The binder covered a surface of a bacterial metal ABC transporter substrate-binding protein made up of two helices, bearing acidic, polar and nonpolar side chains, and a largely hydrophobic stretch near the N-terminus. The binder's second helix lay across the two target helices, while its third met the N-terminal stretch. All structures and effects on binding described here were computed, not measured.

Target sequence: MPLRRTVLRPLATAAAVLTAGVGLVACGTDSGADDDAIHVGTSPGPYSVLFQEGIDPILTDAGYTVEYTDFTDLQQADVAVAEGSVDLNVDQHTSYMENFNNETGSDLAAITPIPTVPAGLYSERHDGLDAVADGHTVGIPADASNQARAFLMLADAGWITLDPDANPGLLTSADIQDNPNNLDIQTMDSATIPRSLADLDWGVIPGSISYSSGVDPQLQHFQEELRPELILQAVVRSEDADSEWAQAVVDAYNDPAFHDFLAEENENDYWFVPEEITPAD

Starting binder sequence: MTLKEQEKMIKDFGEEVVEIFKENQPEAYKDFEKLVRRILYLIKMMREKIENSDDPELVEYFKKNFLEPLIEEIKEFLEEIKENFKNQ

Each variant was made from, and compared with, the working design, meaning the best so far. Mutations are always in the binder.

Arg37Asp replaced a second-helix arginine that hydrogen-bonded to the backbone of target Asn102 and Glu103 and rested on Thr104. It was predicted to destabilize the complex. No reliable pose emerged, and a carboxylate probably suits neither backbone carbonyls nor the acidic Glu103.

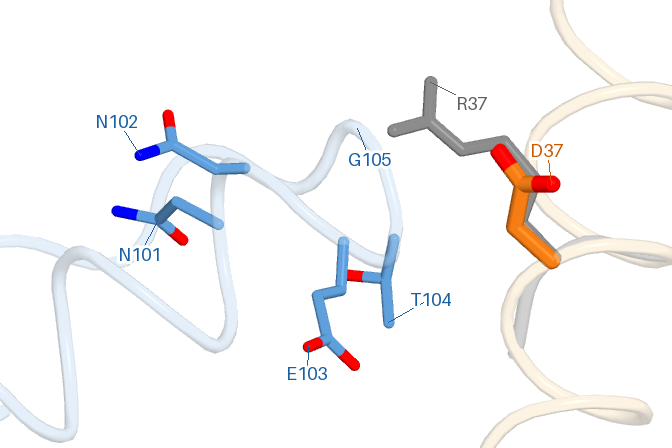
Arg37Asp near target Asn102, Glu103 and Thr104, overlaid on the earlier pose, with the old side chain gray, the new one orange and target residues blue. Dashes in these pictures mark polar contacts in a single prediction; only those that persist from model to model count as bonds in the text.

Met45Asn changed a second-helix residue that lay against target Gln75. The design came out behind in the prediction. It could not be placed with confidence; asparagine may be too short to cover Gln75.

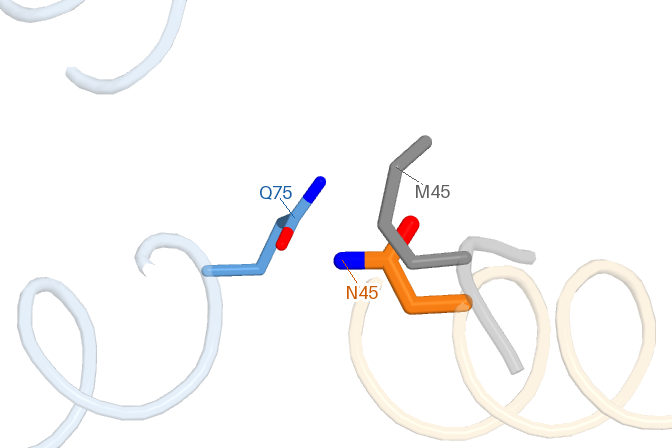
Met45Asn beside target Gln75, overlaid on the earlier pose.

Phe66His altered a third-helix ring in contact with target Val17. It was computed to be strongly favorable and entered the working design. The binder shifted: His66 only grazed target Gly21, while binder Asn52 reached target Asp189 and binder Phe77 reached target Ala14. The gain may owe more to this repositioning than to histidine's own contact.

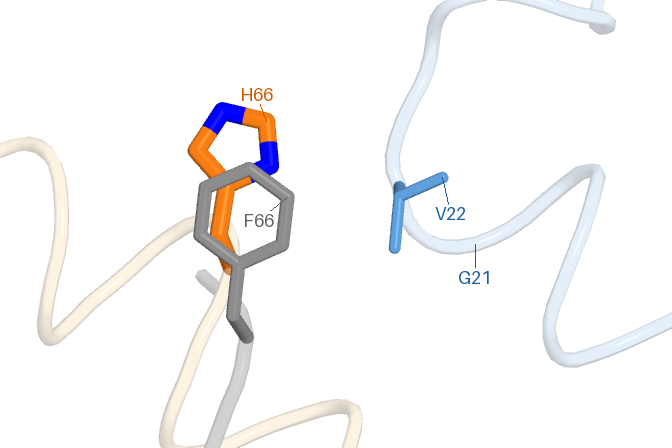
Phe66His near target Gly21 and Val22, with the old binder overlaid on the new pose.

Asp31Tyr changed a second-helix residue with no consistent target contact. The variant was inferior by the score. Tyrosine found no partner either, and binder Asn52 lost target Asp189, but the contacts offer no clear cause.

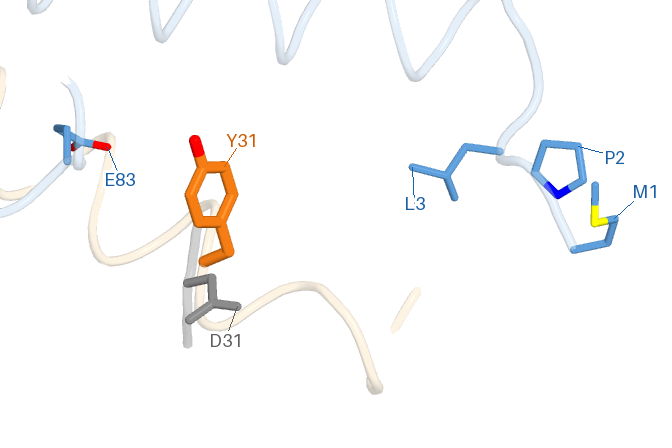
Asp31Tyr with target Met1, Pro2, Leu3 and Glu83.

Arg38Leu/Lys49Glu changed two second-helix residues. Arg38 had lain against target Val79, Ala82, Glu83 and Thr104, with a salt bridge to Glu83 and a hydrogen bond to Ser106; Lys49 had brushed target Asp73 and Asp189. The pair was computed to be unfavorable. In a shifted pose, Leu38 kept the packing and added target Phe100 but lost both polar bonds, and Glu49 made no lasting contact. Either the lost bonds or repulsion from the aspartates could be responsible.

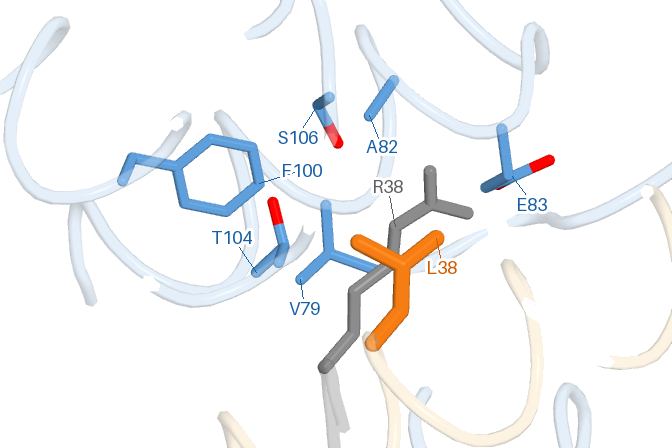
Arg38Leu among target Val79, Ala82, Glu83, Phe100, Thr104 and Ser106.

Glu27Gln/Arg37Tyr combined a loop position lacking regular target contact with the arginine that bonded to the backbone of target Asn102 and Glu103. This design came out far behind in the prediction. It had no dependable pose. A bulky ring may fit poorly at that helix end, although neither mutation was tested alone.

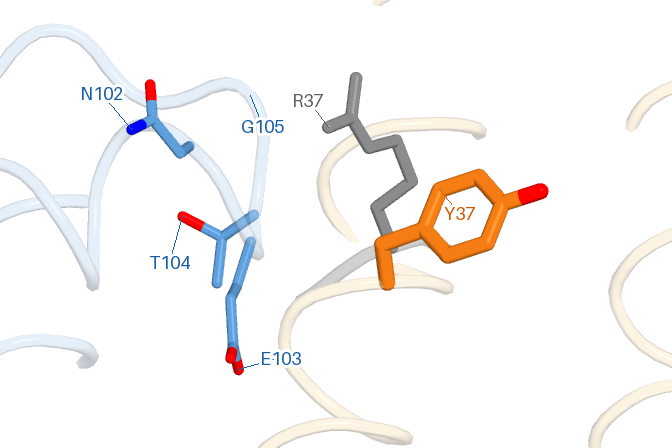
Arg37Tyr near target Asn102, Glu103, Thr104 and Gly105.

Leu42Thr replaced a second-helix leucine nestled against target Gln75, Gln76 and Val79. The mutation was predicted to destabilize the complex. The binder moved and threonine only skimmed Val79, suggesting that this patch needs a larger nonpolar side chain.

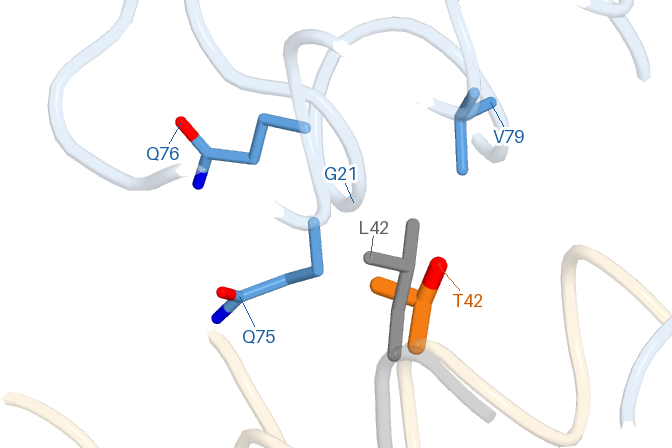
Leu42Thr facing target Gln75, Gln76 and Val79.

Lys49Met changed the lysine that lightly touched target Asp73 and Asp189, and that had formed a salt bridge with Asp73 in the starting binder. By the score it was far inferior. No trustworthy pose was obtained. Attraction to the aspartates may matter, though charge alone does not explain why the earlier design containing Glu49 suffered less.

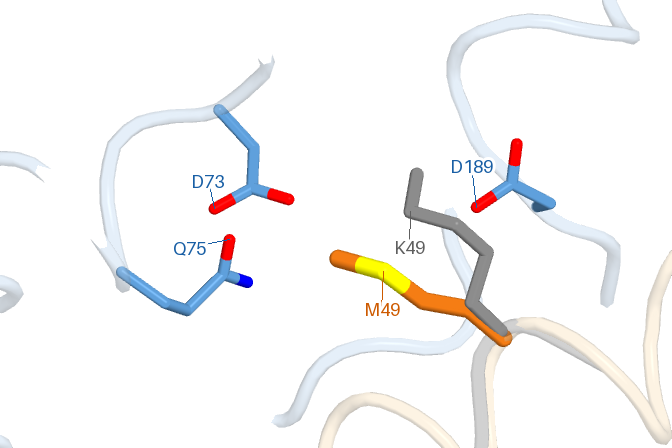
Lys49Met near target Asp73, Gln75 and Asp189, overlaid on the earlier pose.

Arg38Lys exchanged the arginine bonded to target Glu83 and Ser106 for another cation. The exchange was computed to be unfavorable. Lysine retained the salt bridge and contact with target Thor104, but lost Val79, Ala82 and the Ser106 hydrogen bond. Positive charge apparently supplied only part of what the broad guanidinium group offered.

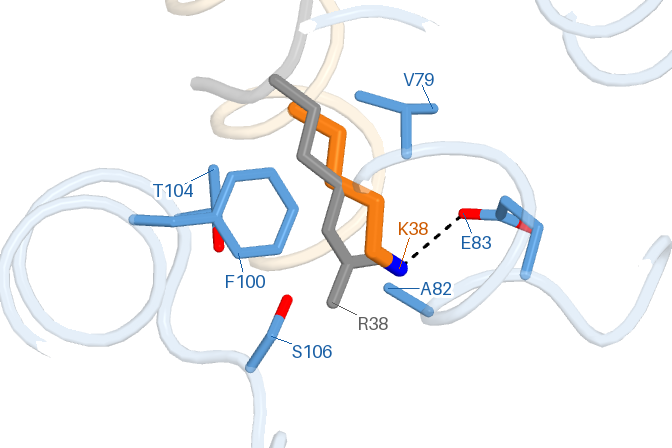
Arg38Lys with target Val79, Ala82, Glu83, Thr104 and Ser106.

Leu35Lys replaced a second-helix leucine that leaned on target Leu11. It came out ahead in the prediction and joined Phe66His in the working design. The pose changed, with Lys35 lying against target Leu18 and binder Asn52 leaving target Asp189. Lysine's long aliphatic stem can still pack, and its charge may have complemented the nearby target Glu83, although this model showed no salt bridge between them.

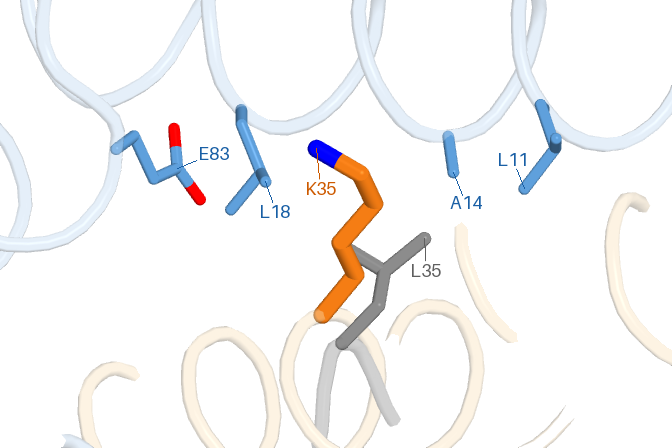
Leu35Lys among target Leu11, Ala14, Leu18 and Glu83.

Arg37Gln/Asn52Ser changed the arginine bonded to the backbone of target Asn102 and Glu103, along with a second-helix asparagine that now had no stable partner. The design was about level in the prediction and was not kept. In an altered pose, Gln37 still touched target Thor104 without the backbone bonds, and Ser52 stayed free. Those bonds therefore seem dispensable, unless the serine offset their loss.

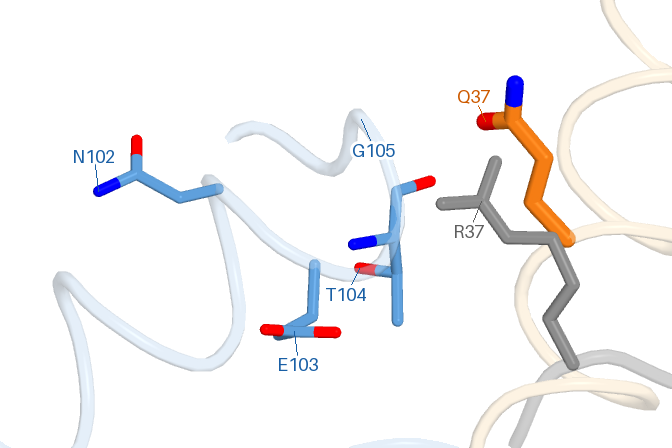
Arg37Gln beside target Asn102, Glu103, Thr104 and Gly105.

Arg38Thr put a short, branched residue in place of the arginine spanning target Val79, Ala82, Glu83, Thr104 and Ser106. It was inferior by the score. Threonine kept only Val79 and Thor104. As the binder shifted, its Lys34 reached target Ala82 and Ser106, but its Leu42 lost target Gln75. The new contacts apparently could not replace arginine's reach.

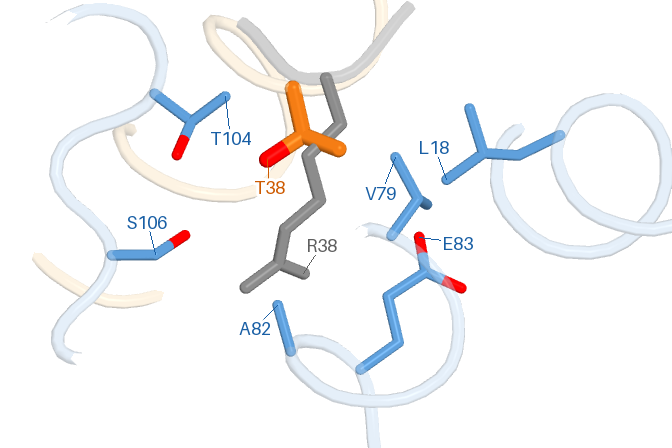
Arg38Thr with target Val79, Ala82, Glu83, Thr104 and Ser106.

Arg38Ala reduced the same side chain, which bridged both target helices, to a methyl group. This was predicted to destabilize the complex greatly. The binder's placement became uncertain, plausibly because alanine lacks even the partial packing of leucine, lysine or threonine.

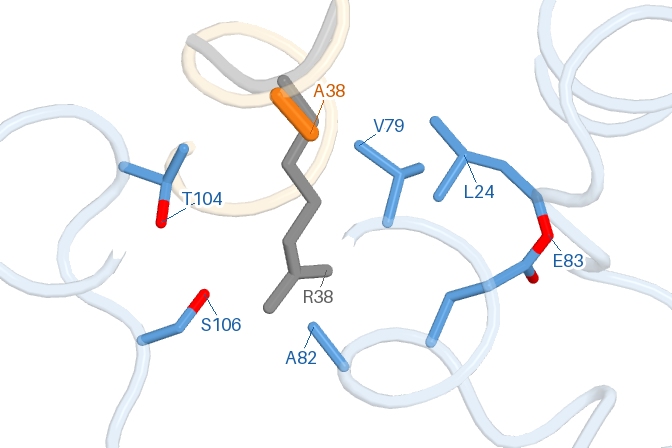
Arg38Ala with target Val79, Ala82, Glu83, Thr104 and Ser106.

Tyr41His altered the second-helix ring seated among target Gln75, Phe100, Glu103 and Thor104. It was computed to be highly unfavorable. No convincing pose resulted; the smaller, more polar imidazole probably could not fill the space between the target helices.

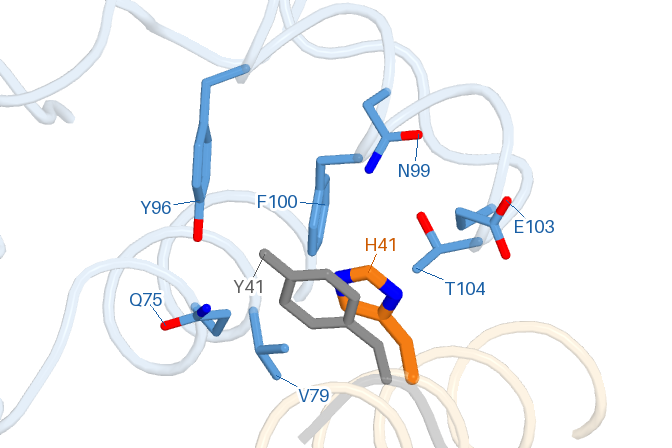
Tyr41His among target Gln75, Tyr96, Phe100, Glu103 and Thor104.

Ile81Tyr changed a third-helix residue in glancing contact with target Pro10. The prediction put it behind the working design. The pose shifted and tyrosine had no persistent contact, but so small a loss does not readily explain the result.

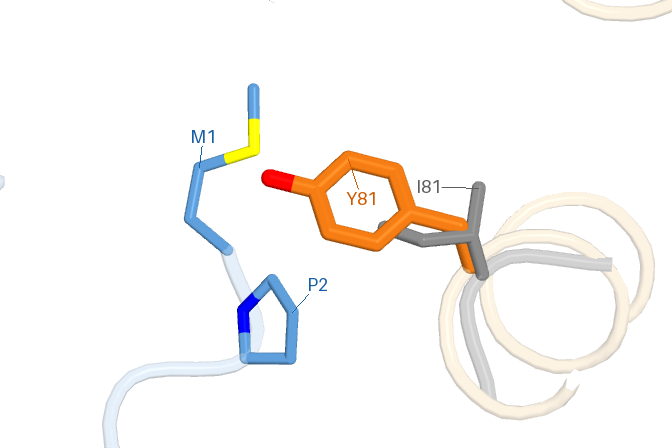
Ile81Tyr near target Met1 and Pro2, with the old binder overlaid on the new pose.

Met45His/Asn84Tyr replaced the methionine on target Gln75 and a third-helix asparagine that just reached target Thr6 and Pro10. The pair was predicted to stabilize the complex, and both mutations were carried forward. The binder repositioned, with His45 still against Gln75 and Tyr84 lacking a steady partner. Histidine may cover the glutamine better than asparagine could, but the gain cannot be assigned to either mutation.

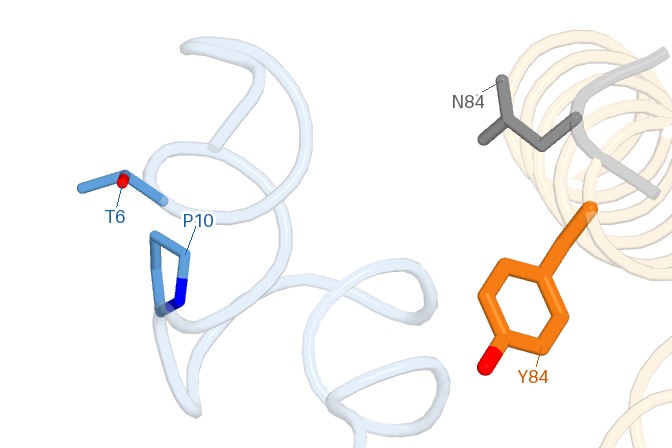
Asn84Tyr with target Thr6 and Pro10.

Ile39Phe enlarged a second-helix residue that had no consistent target contact in the working design. It was computed to be roughly neutral and was not adopted. In a shifted pose, Phe39 met target Val22 and binder Lys35 regained target Leu18, so extra packing on this stretch seemed to add little.

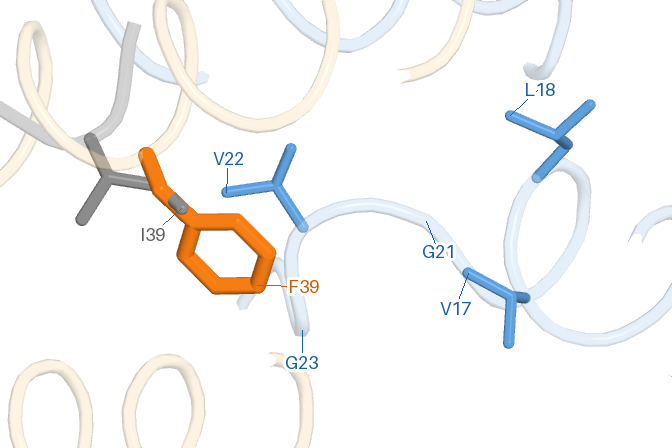
Ile39Phe near target Val17, Leu18, Gly21 and Val22.

The best design overall was Leu35Lys/Met45His/Phe66His/Asn84Tyr, which was far superior to the start by the score and had a confidently predicted interface.

Final binder sequence: MTLKEQEKMIKDFGEEVVEIFKENQPEAYKDFEKKVRRILYLIKHMREKIENSDDPELVEYFKKNHLEPLIEEIKEFLEEIKEYFKNQ

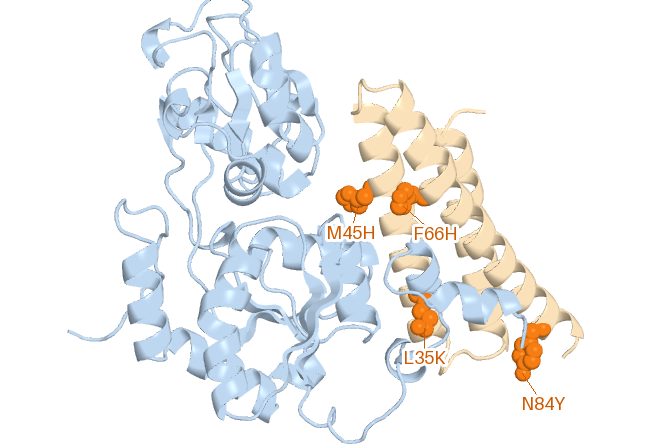
The whole final complex, with the target pale blue, the binder pale orange and side chains that differ from the start as orange spheres.

The predictions favored an interface carried by the binder's second helix. At its center, they preferred arginine at binder position 38, reaching from target Val79 and Glu83 to Ser106; tyrosine at 41, against target Phe100; and leucine at 42, over target Gln75, Gln76 and Val79. Binder position 45 suited a side chain large enough to cover target Gln75, such as histidine or methionine. Position 37 suited a long, flexible polar residue against target Thor104, arginine or apparently glutamine.

Around this center, the models favored complementary charges. In the final complex, binder Lys35, Lys44 and Asp54 formed salt bridges with target Glu83, Glu103 and Arg195, respectively, and lysine remained the preferred residue at binder position 49. Facing the target's N-terminal stretch, histidine at 66 and lysine at 35 ranked above the original hydrophobic residues. The predictions argued against shortening binder residues 38, 41 or 42, placing aspartate at 37 or asparagine at 45, replacing Lys49, and introducing tyrosine at 31 or 81.